The target was natural killer cells antigen CD94 from Cryptodira.

Target sequence: CPENWFPHGEKCYHFSTETRSWLESQKACCSSGSRLLLIENKEELVEQDFISPLAHSHWIGLSRDRTDKPWMWGNGTAFSTDHSLTGLQKGYMDGDCAFIIGGDLTSGPCNDAKRYICEQLVL

Starting minibinder sequence: SITEAEIRQMSKRSRRIIYIKILFYDQYERQLEEMGEEDEDAKEQAAFYKEQIEKAYEKWKASQ

Predicted structure:
Amino acid sequence: CPENWFPHGEKCYHFSTETRSWLESQKACCSSGSRLLLIENKEELVEQDFISPLAHSHWIGLSRDRTDKPWMWGNGTAFSTDHSLTGLQKGYMDGDCAFIIGGDLTSGPCNDAKRYICEQLVL
Amino acid sequence: SITEAEIRQMSKRSRRIIYIKILFYDQYERQLEEMGEEDEDAKEQAAFYKEQIEKAYEKWKASQ
């Protein structure tokens, strides 16, 4: 893994020390040859015992274009196909970008400055 | 407060996670010293990792 990145499983993870908007966070990850964190299921978030204990108010790679649009991961996978994730509710959530706090997935305004998590595959 | 000897008795996974939390805590404490105590985000992060270190210790201690 790159310097200051943490290996876990088949991926390397970076927890930013600075805050950025969701879009600037995505750009920062891409600049490093990575992407904002993708979570395939709740078990990966909780049972892997790595992201959940370390993430506190961090942007991840889940967003929607508008409130009436489906939540989409950065790889094009729709969130609605994975009902195991908690904290997202139709039409009740403020903002169109997702972050992790306390092992829960929730959302906030995309222009809020938050820390973020990048991931990349080890090839 | 948790000691290095106590950390060494934890599982390999638990040791790794608690060392990373300590690293993050130290990073934010250093930020506060360099940038001043006006960095509310760094204050929140330092407090969070300190609390998580304490919780991990109490959970480990209870399992002994």

All structures and binding outcomes described here were predicted by computation, and none came from an assay.

In the first round, K21A seemed to help predicted binding, and the variant became the incumbent. The lysine, in binder helix 2, had rested against target P53 and L54, whereas alanine only grazed L54. Binder I17 left L54, but binder F48 reached target L54 and A55, and binder R13 hydrogen-bonded to the backbone of target D49. Removing a long, charged side chain may have let the binder settle against this nonpolar patch.

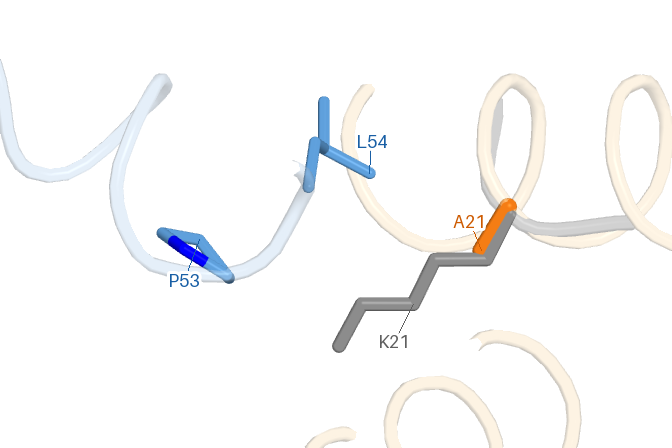
K21A is shown beside target P53 and L54, with the old side chain gray, the new one orange and target residues blue. Only one of the repeated predictions is pictured each time, with dashes for its possible hydrogen bonds; only those that persist from model to model count as bonds in the text.

The predicted affinity of the A21K/Q31I variant came out far behind the incumbent's, with no reliable bound structure. Both binder residues had been peripheral, A21 near target L54 and Q31 near target R115. The starting design had docked with K21, so the returning lysine was unlikely to be the whole explanation.

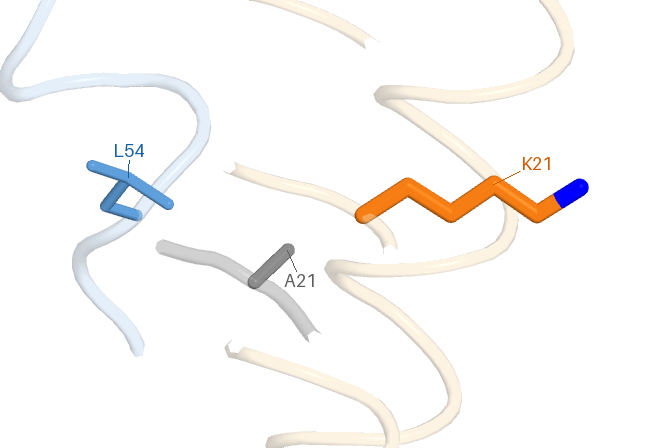
A21K is overlaid on the earlier design's pose, near target L54.

When Y49H was introduced into binder helix 3, modelled binding weakened sharply and the binder could not be placed with confidence. The tyrosine had both leaned on target L54 and hydrogen-bonded to its backbone. Histidine can also form hydrogen bonds, but it probably lacked the reach and nonpolar surface to do both jobs.

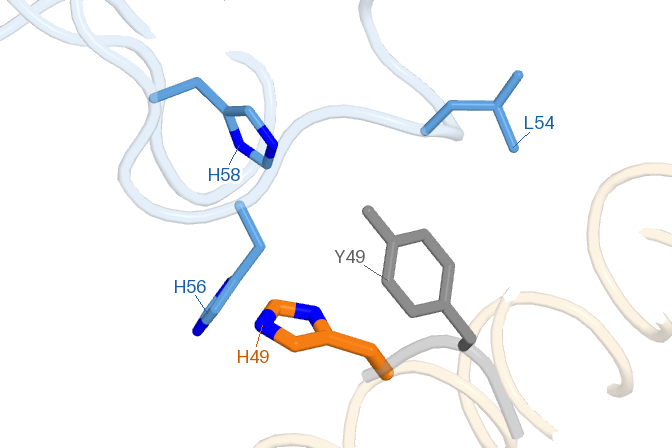
Y49H is overlaid on the earlier design's pose, with target L54, H56 and H58.

For R13K/I17K, the computed strength of binding shrank greatly, leaving no trustworthy pose. Binder R13 had held the backbone of target D49, and binder I17 had lain against target P53. The pair kept the positive charge at 13 but gave up arginine's broad hydrogen-bonding group, and put a charge beside a nonpolar ring. Either could have been costly.

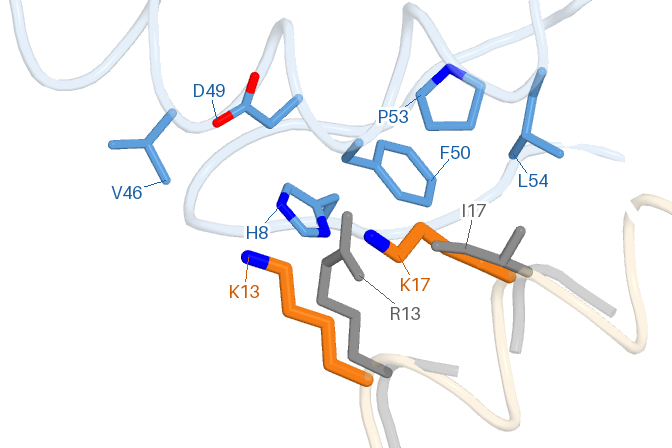
R13K/I17K is shown with target D49, F50, P53 and L54.

According to the prediction, R16A/F24L made the binder far better at holding the target, and both changes were carried forward. Binder R16 had hydrogen-bonded to the backbone of target P7, while alanine sat against target F50. Leucine at 24 kept the phenylalanine's contact with target F15 but let go of target F6. Binder I17 also reached F50, and binder K12 met target H8 and formed a salt bridge with target E47, although binder E44 lost its hydrogen bond to target H56. The smaller side chains plausibly let helix 2 fit the aromatic surface more closely, but neither was tried alone.

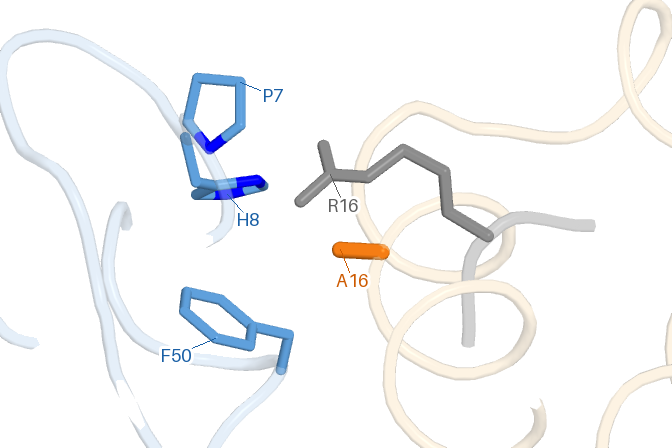
R16A is shown with target P7, H8 and F50.

Y28K/Q45S seemed to hurt predicted binding badly, and no dependable complex emerged. Binder Y28 had contacted target T17 and R115, hydrogen-bonding to the former's backbone and to the latter, and binder Q45 had also lain against R115. Lysine may have been repelled by that arginine, and serine may have been too short to reach it.

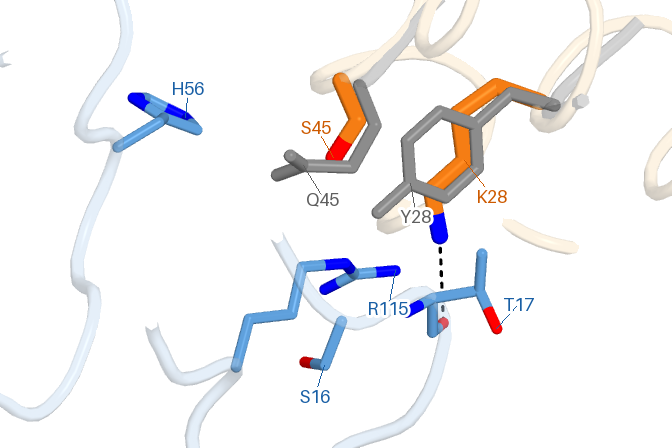
Y28K/Q45S is shown with target T17, H56 and R115.

Set against the incumbent, R13F/E44Y/Q45E came out behind in predicted affinity. In helix 3, the new tyrosine rested on target H56, and the new glutamate hydrogen-bonded to H56 and formed a salt bridge with target R115. However, phenylalanine at 13 moved to target H8 and E47, abandoning arginine's salt bridge and backbone hydrogen bond with target D49, and binder F48 left target L54. Those losses may have outweighed the gains.

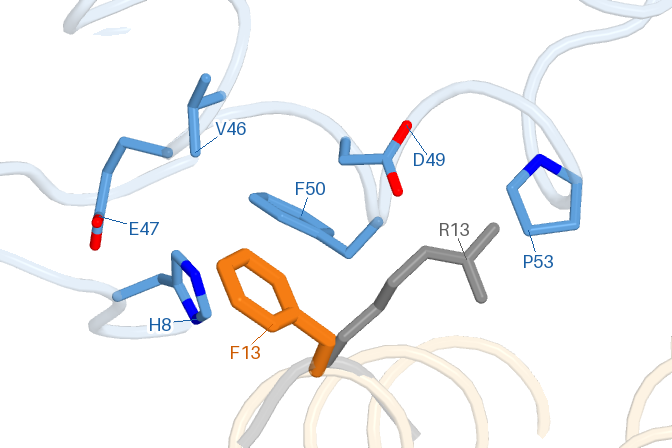
R13F is shown with target H8, E47, D49 and F50.

With R13M alone, modelled binding weakened. Methionine touched target H8 and D49 but could supply neither the salt bridge nor the hydrogen bond. Binder K12 also lost target H8 and E47, and new contacts from binder I17, E44 and F48 did not compensate. This suggested that position 13 needed arginine's charged end as well as its length.

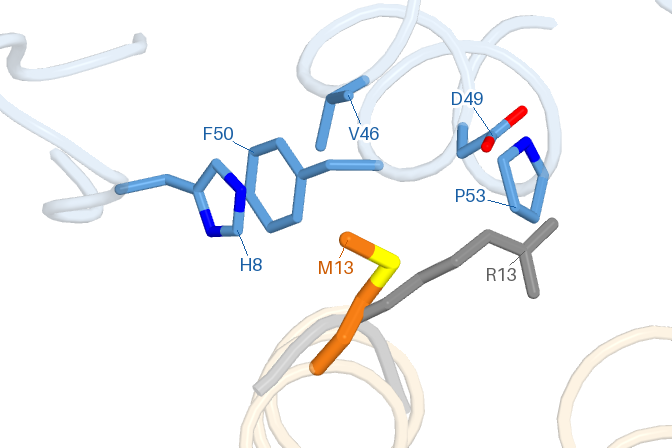
R13M is shown with target H8, D49 and F50.

For L24M/Y28F, the predicted strength of binding persisted at about the same level, and the incumbent stayed. Methionine lay against target F15 as leucine had. Phenylalanine kept the ring against target T17 and R115 while giving up the tyrosine's hydrogen bonds, so the hydroxyl appeared dispensable.

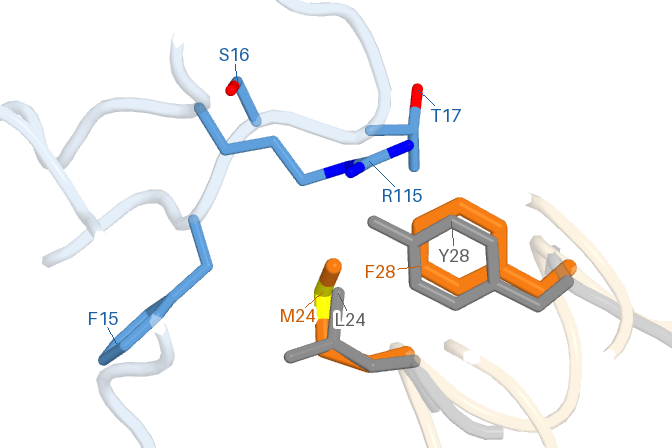
L24M/Y28F is shown with target F15, T17 and R115.

The prediction for Y28Q was a binder worse at holding the target. Glutamine only brushed target T17 and R115, and reproduced none of the tyrosine's hydrogen bonds. Together with the previous round, this pointed to the ring as the useful feature, probably because its flat face could cover the threonine and the arginine together.

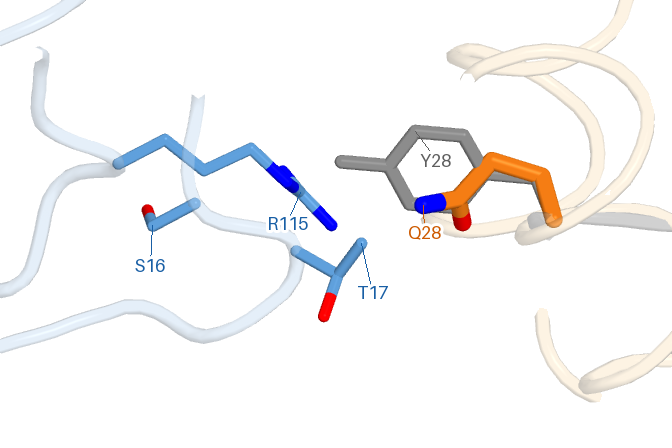
Y28Q is shown with target S16, T17 and R115.

I17L/Y49W seemed to do great harm to predicted binding, with no credible docking. Binder I17 had fitted against target F50 and P53, and leucine shifted the side chain's branch point. Tryptophan at 49 added bulk beside target L54 and removed the hydroxyl available to its backbone. The two effects could not be separated.

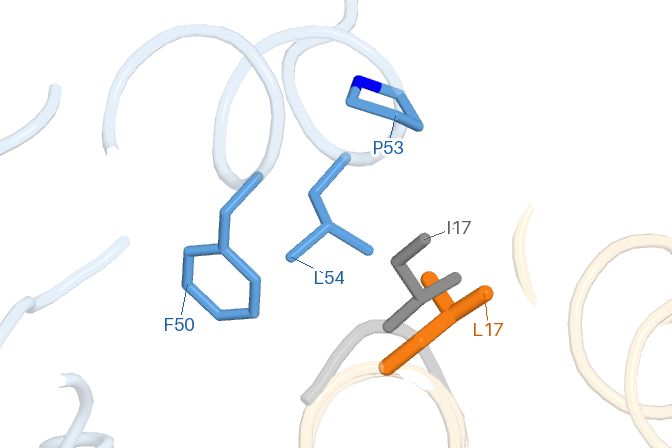
I17L is shown with target F50, P53 and L54.

The computed affinity of I20A came out behind the incumbent's. Binder I20 had nestled among target F6, F15, F50 and L54, and alanine kept all but F15. Binder L24 picked up F6, but binder K12 lost target H8 and E47, and binder R13 lost its backbone hydrogen bond to target D49. An underfilled hydrophobic site may have shifted helix 2.

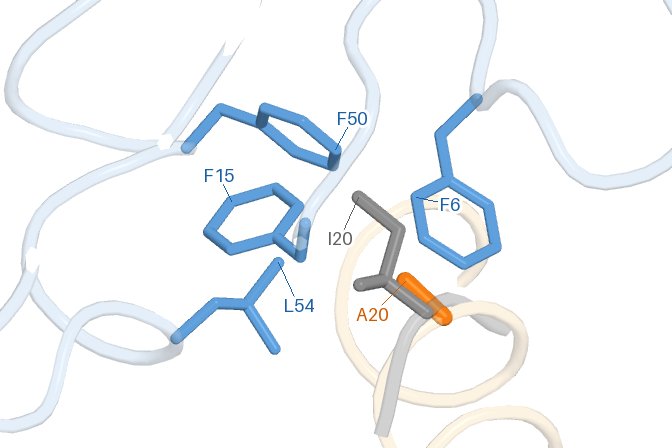
I20A is shown with target F6, F15, F50 and L54.

When A16G/I17L/Q52R was introduced, predicted binding weakened greatly and the pose became uncertain. Glycine removed the methyl group that had met target F50, and it also tends to destabilize helices. Binder Q52 had only skimmed target P53. I17L had now appeared in two variants with large losses, which cast suspicion on it without isolating it.

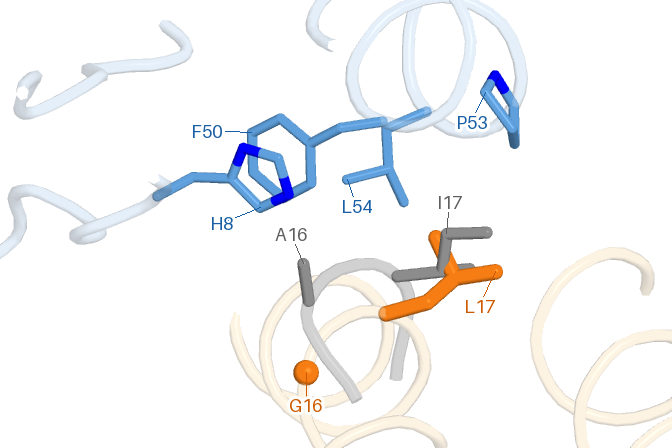
A16G/I17L is shown with target H8, F50, P53 and L54.

For Y28F/Q31L/A42L, the modelled strength of binding grew, making this the new incumbent. Phenylalanine again kept the ring on target T17 and R115 without hydrogen bonds. Leucine at 31 settled against T17, which glutamine had hardly reached, and leucine at 42 came just within reach of R115, where alanine had made no lasting contact. Binder I17 also regained target L54. Added nonpolar coverage around T17 was a plausible cause, though the gain belonged to the set.

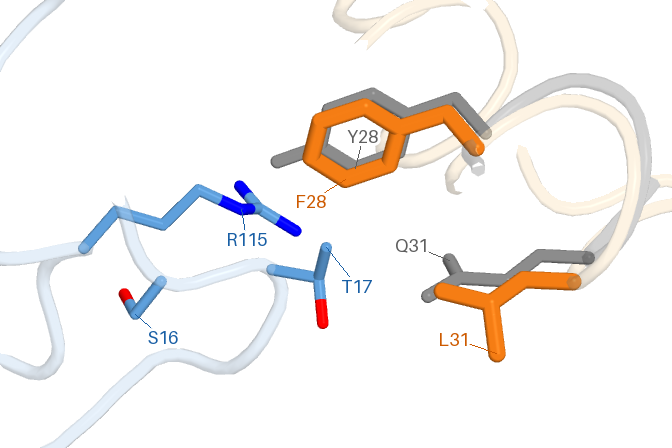
Y28F/Q31L is shown with target S16, T17 and R115.

According to the prediction, R13L/Q45E left the binder much worse at holding the target, without a convincing bound arrangement. Leucine could not replace the salt bridge from binder R13 to target D49, consistent with the other nonpolar residues tried there. Glutamate at 45 had earlier paired with target R115, but it was never tested with R13 intact.

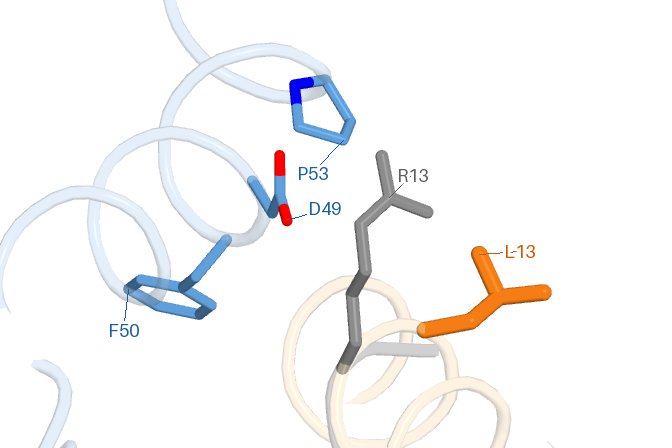
R13L is shown with target D49, F50 and P53.

L24K/D41E/Q45L seemed to damage predicted binding severely, and no firm pose was found. Lysine put a charge where binder L24 had met target F15. The other changes both bordered target R115, lengthening the binder acid that formed the salt bridge and replacing the glutamine that lay alongside. Any of these could have contributed.

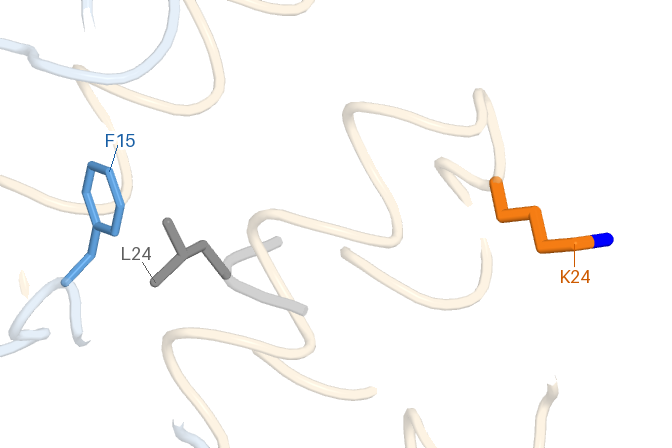
L24K is overlaid on the earlier design's pose, beside target F15.

In predicted affinity, I20A/L23S/E51R came out about even with the incumbent, which was retained. Alanine at 20 again lost target F15, and binder K12 again lost target H8 and E47. Serine at 23 reached target F6, as did binder L24, whereas the old leucine at 23 had only skirted target N4. Position 51 made no consistent contact before or after. The contacts did not clearly explain why I20A was tolerated here.

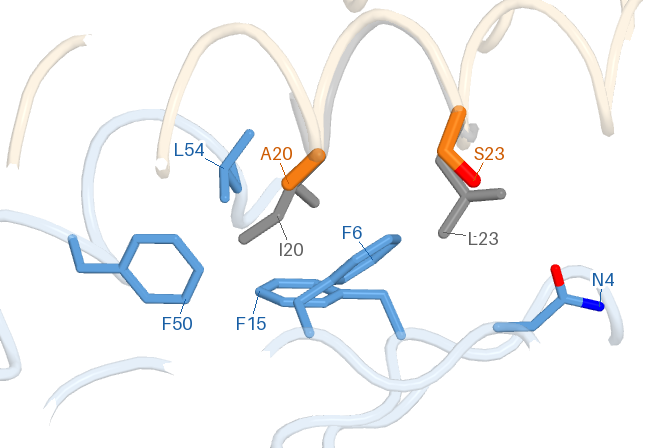
I20A/L23S is shown with target N4, F6, F15, F50 and L54.

With I20L/L31F/Y49L, modelled binding weakened drastically and the binder had no well-defined placement. The changes reshaped the side chain amid target F6, F15, F50 and L54, enlarged the one on target T17, and removed the hydrogen bond to the L54 backbone. That last loss echoed Y49H, though the other changes may have mattered too.

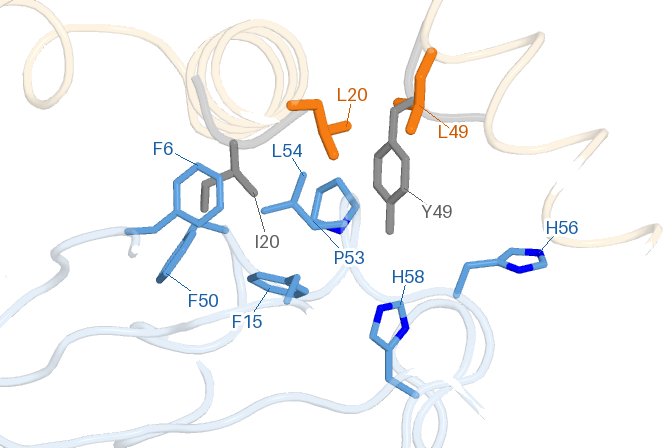
I20L/Y49L is shown with target F6, F15, F50, L54 and H56.

The best design overall was the incumbent established by Y28F/Q31L/A42L, which also carried K21A and R16A/F24L. Its predicted binding was far better than the starting design's, and its interface was modelled with confidence.

Final sequence: SITEAEIRQMSKRSRAIIYIAILLYDQFERLLEEMGEEDEDLKEQAAFYKEQIEKAYEKWKASQ

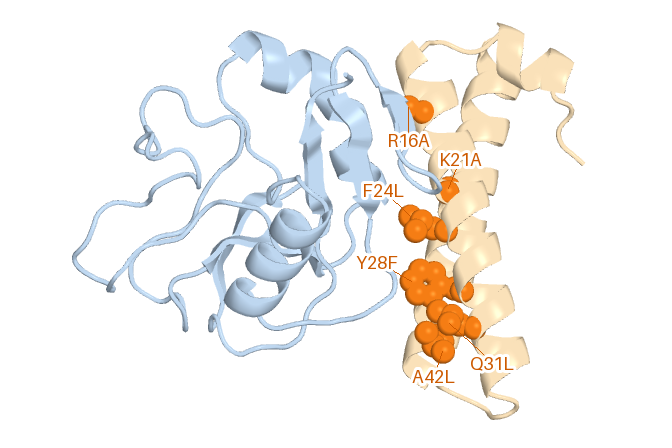
The final complex is shown with the target pale blue, the binder pale orange and side chains that differ from the start as orange spheres.

The predictions favored a close, nonpolar fit of helix 2 against target F6, F15, F50, P53 and L54. On the binder, that meant alanine at 16 and 21, isoleucine at 17, and leucine or methionine at 24. Isoleucine was the safer choice at 20, although alanine was tolerated in one combination. Around target T17 and R115, they favored an aromatic ring at binder position 28, with or without a hydroxyl, and the best design added leucines at 31 and 42.

Polar anchors flanked this surface. The predictions favored keeping binder R13 for target D49 and binder Y49 for target L54 and its backbone, since every variant that replaced either fell behind. The best design also paired binder K12 with target E47, set binder D41 and Q45 against target R115, and rested binder F48 on target L54 and H56, though none of these was tested by a single change. The clearest changes to avoid were a nonpolar residue at 13, glutamine in place of the ring at 28, and histidine at 49. Lysine at 17, 24 or 28, leucine at 17 and glycine at 16 also looked unfavorable in the predictions, but only in combination with other changes.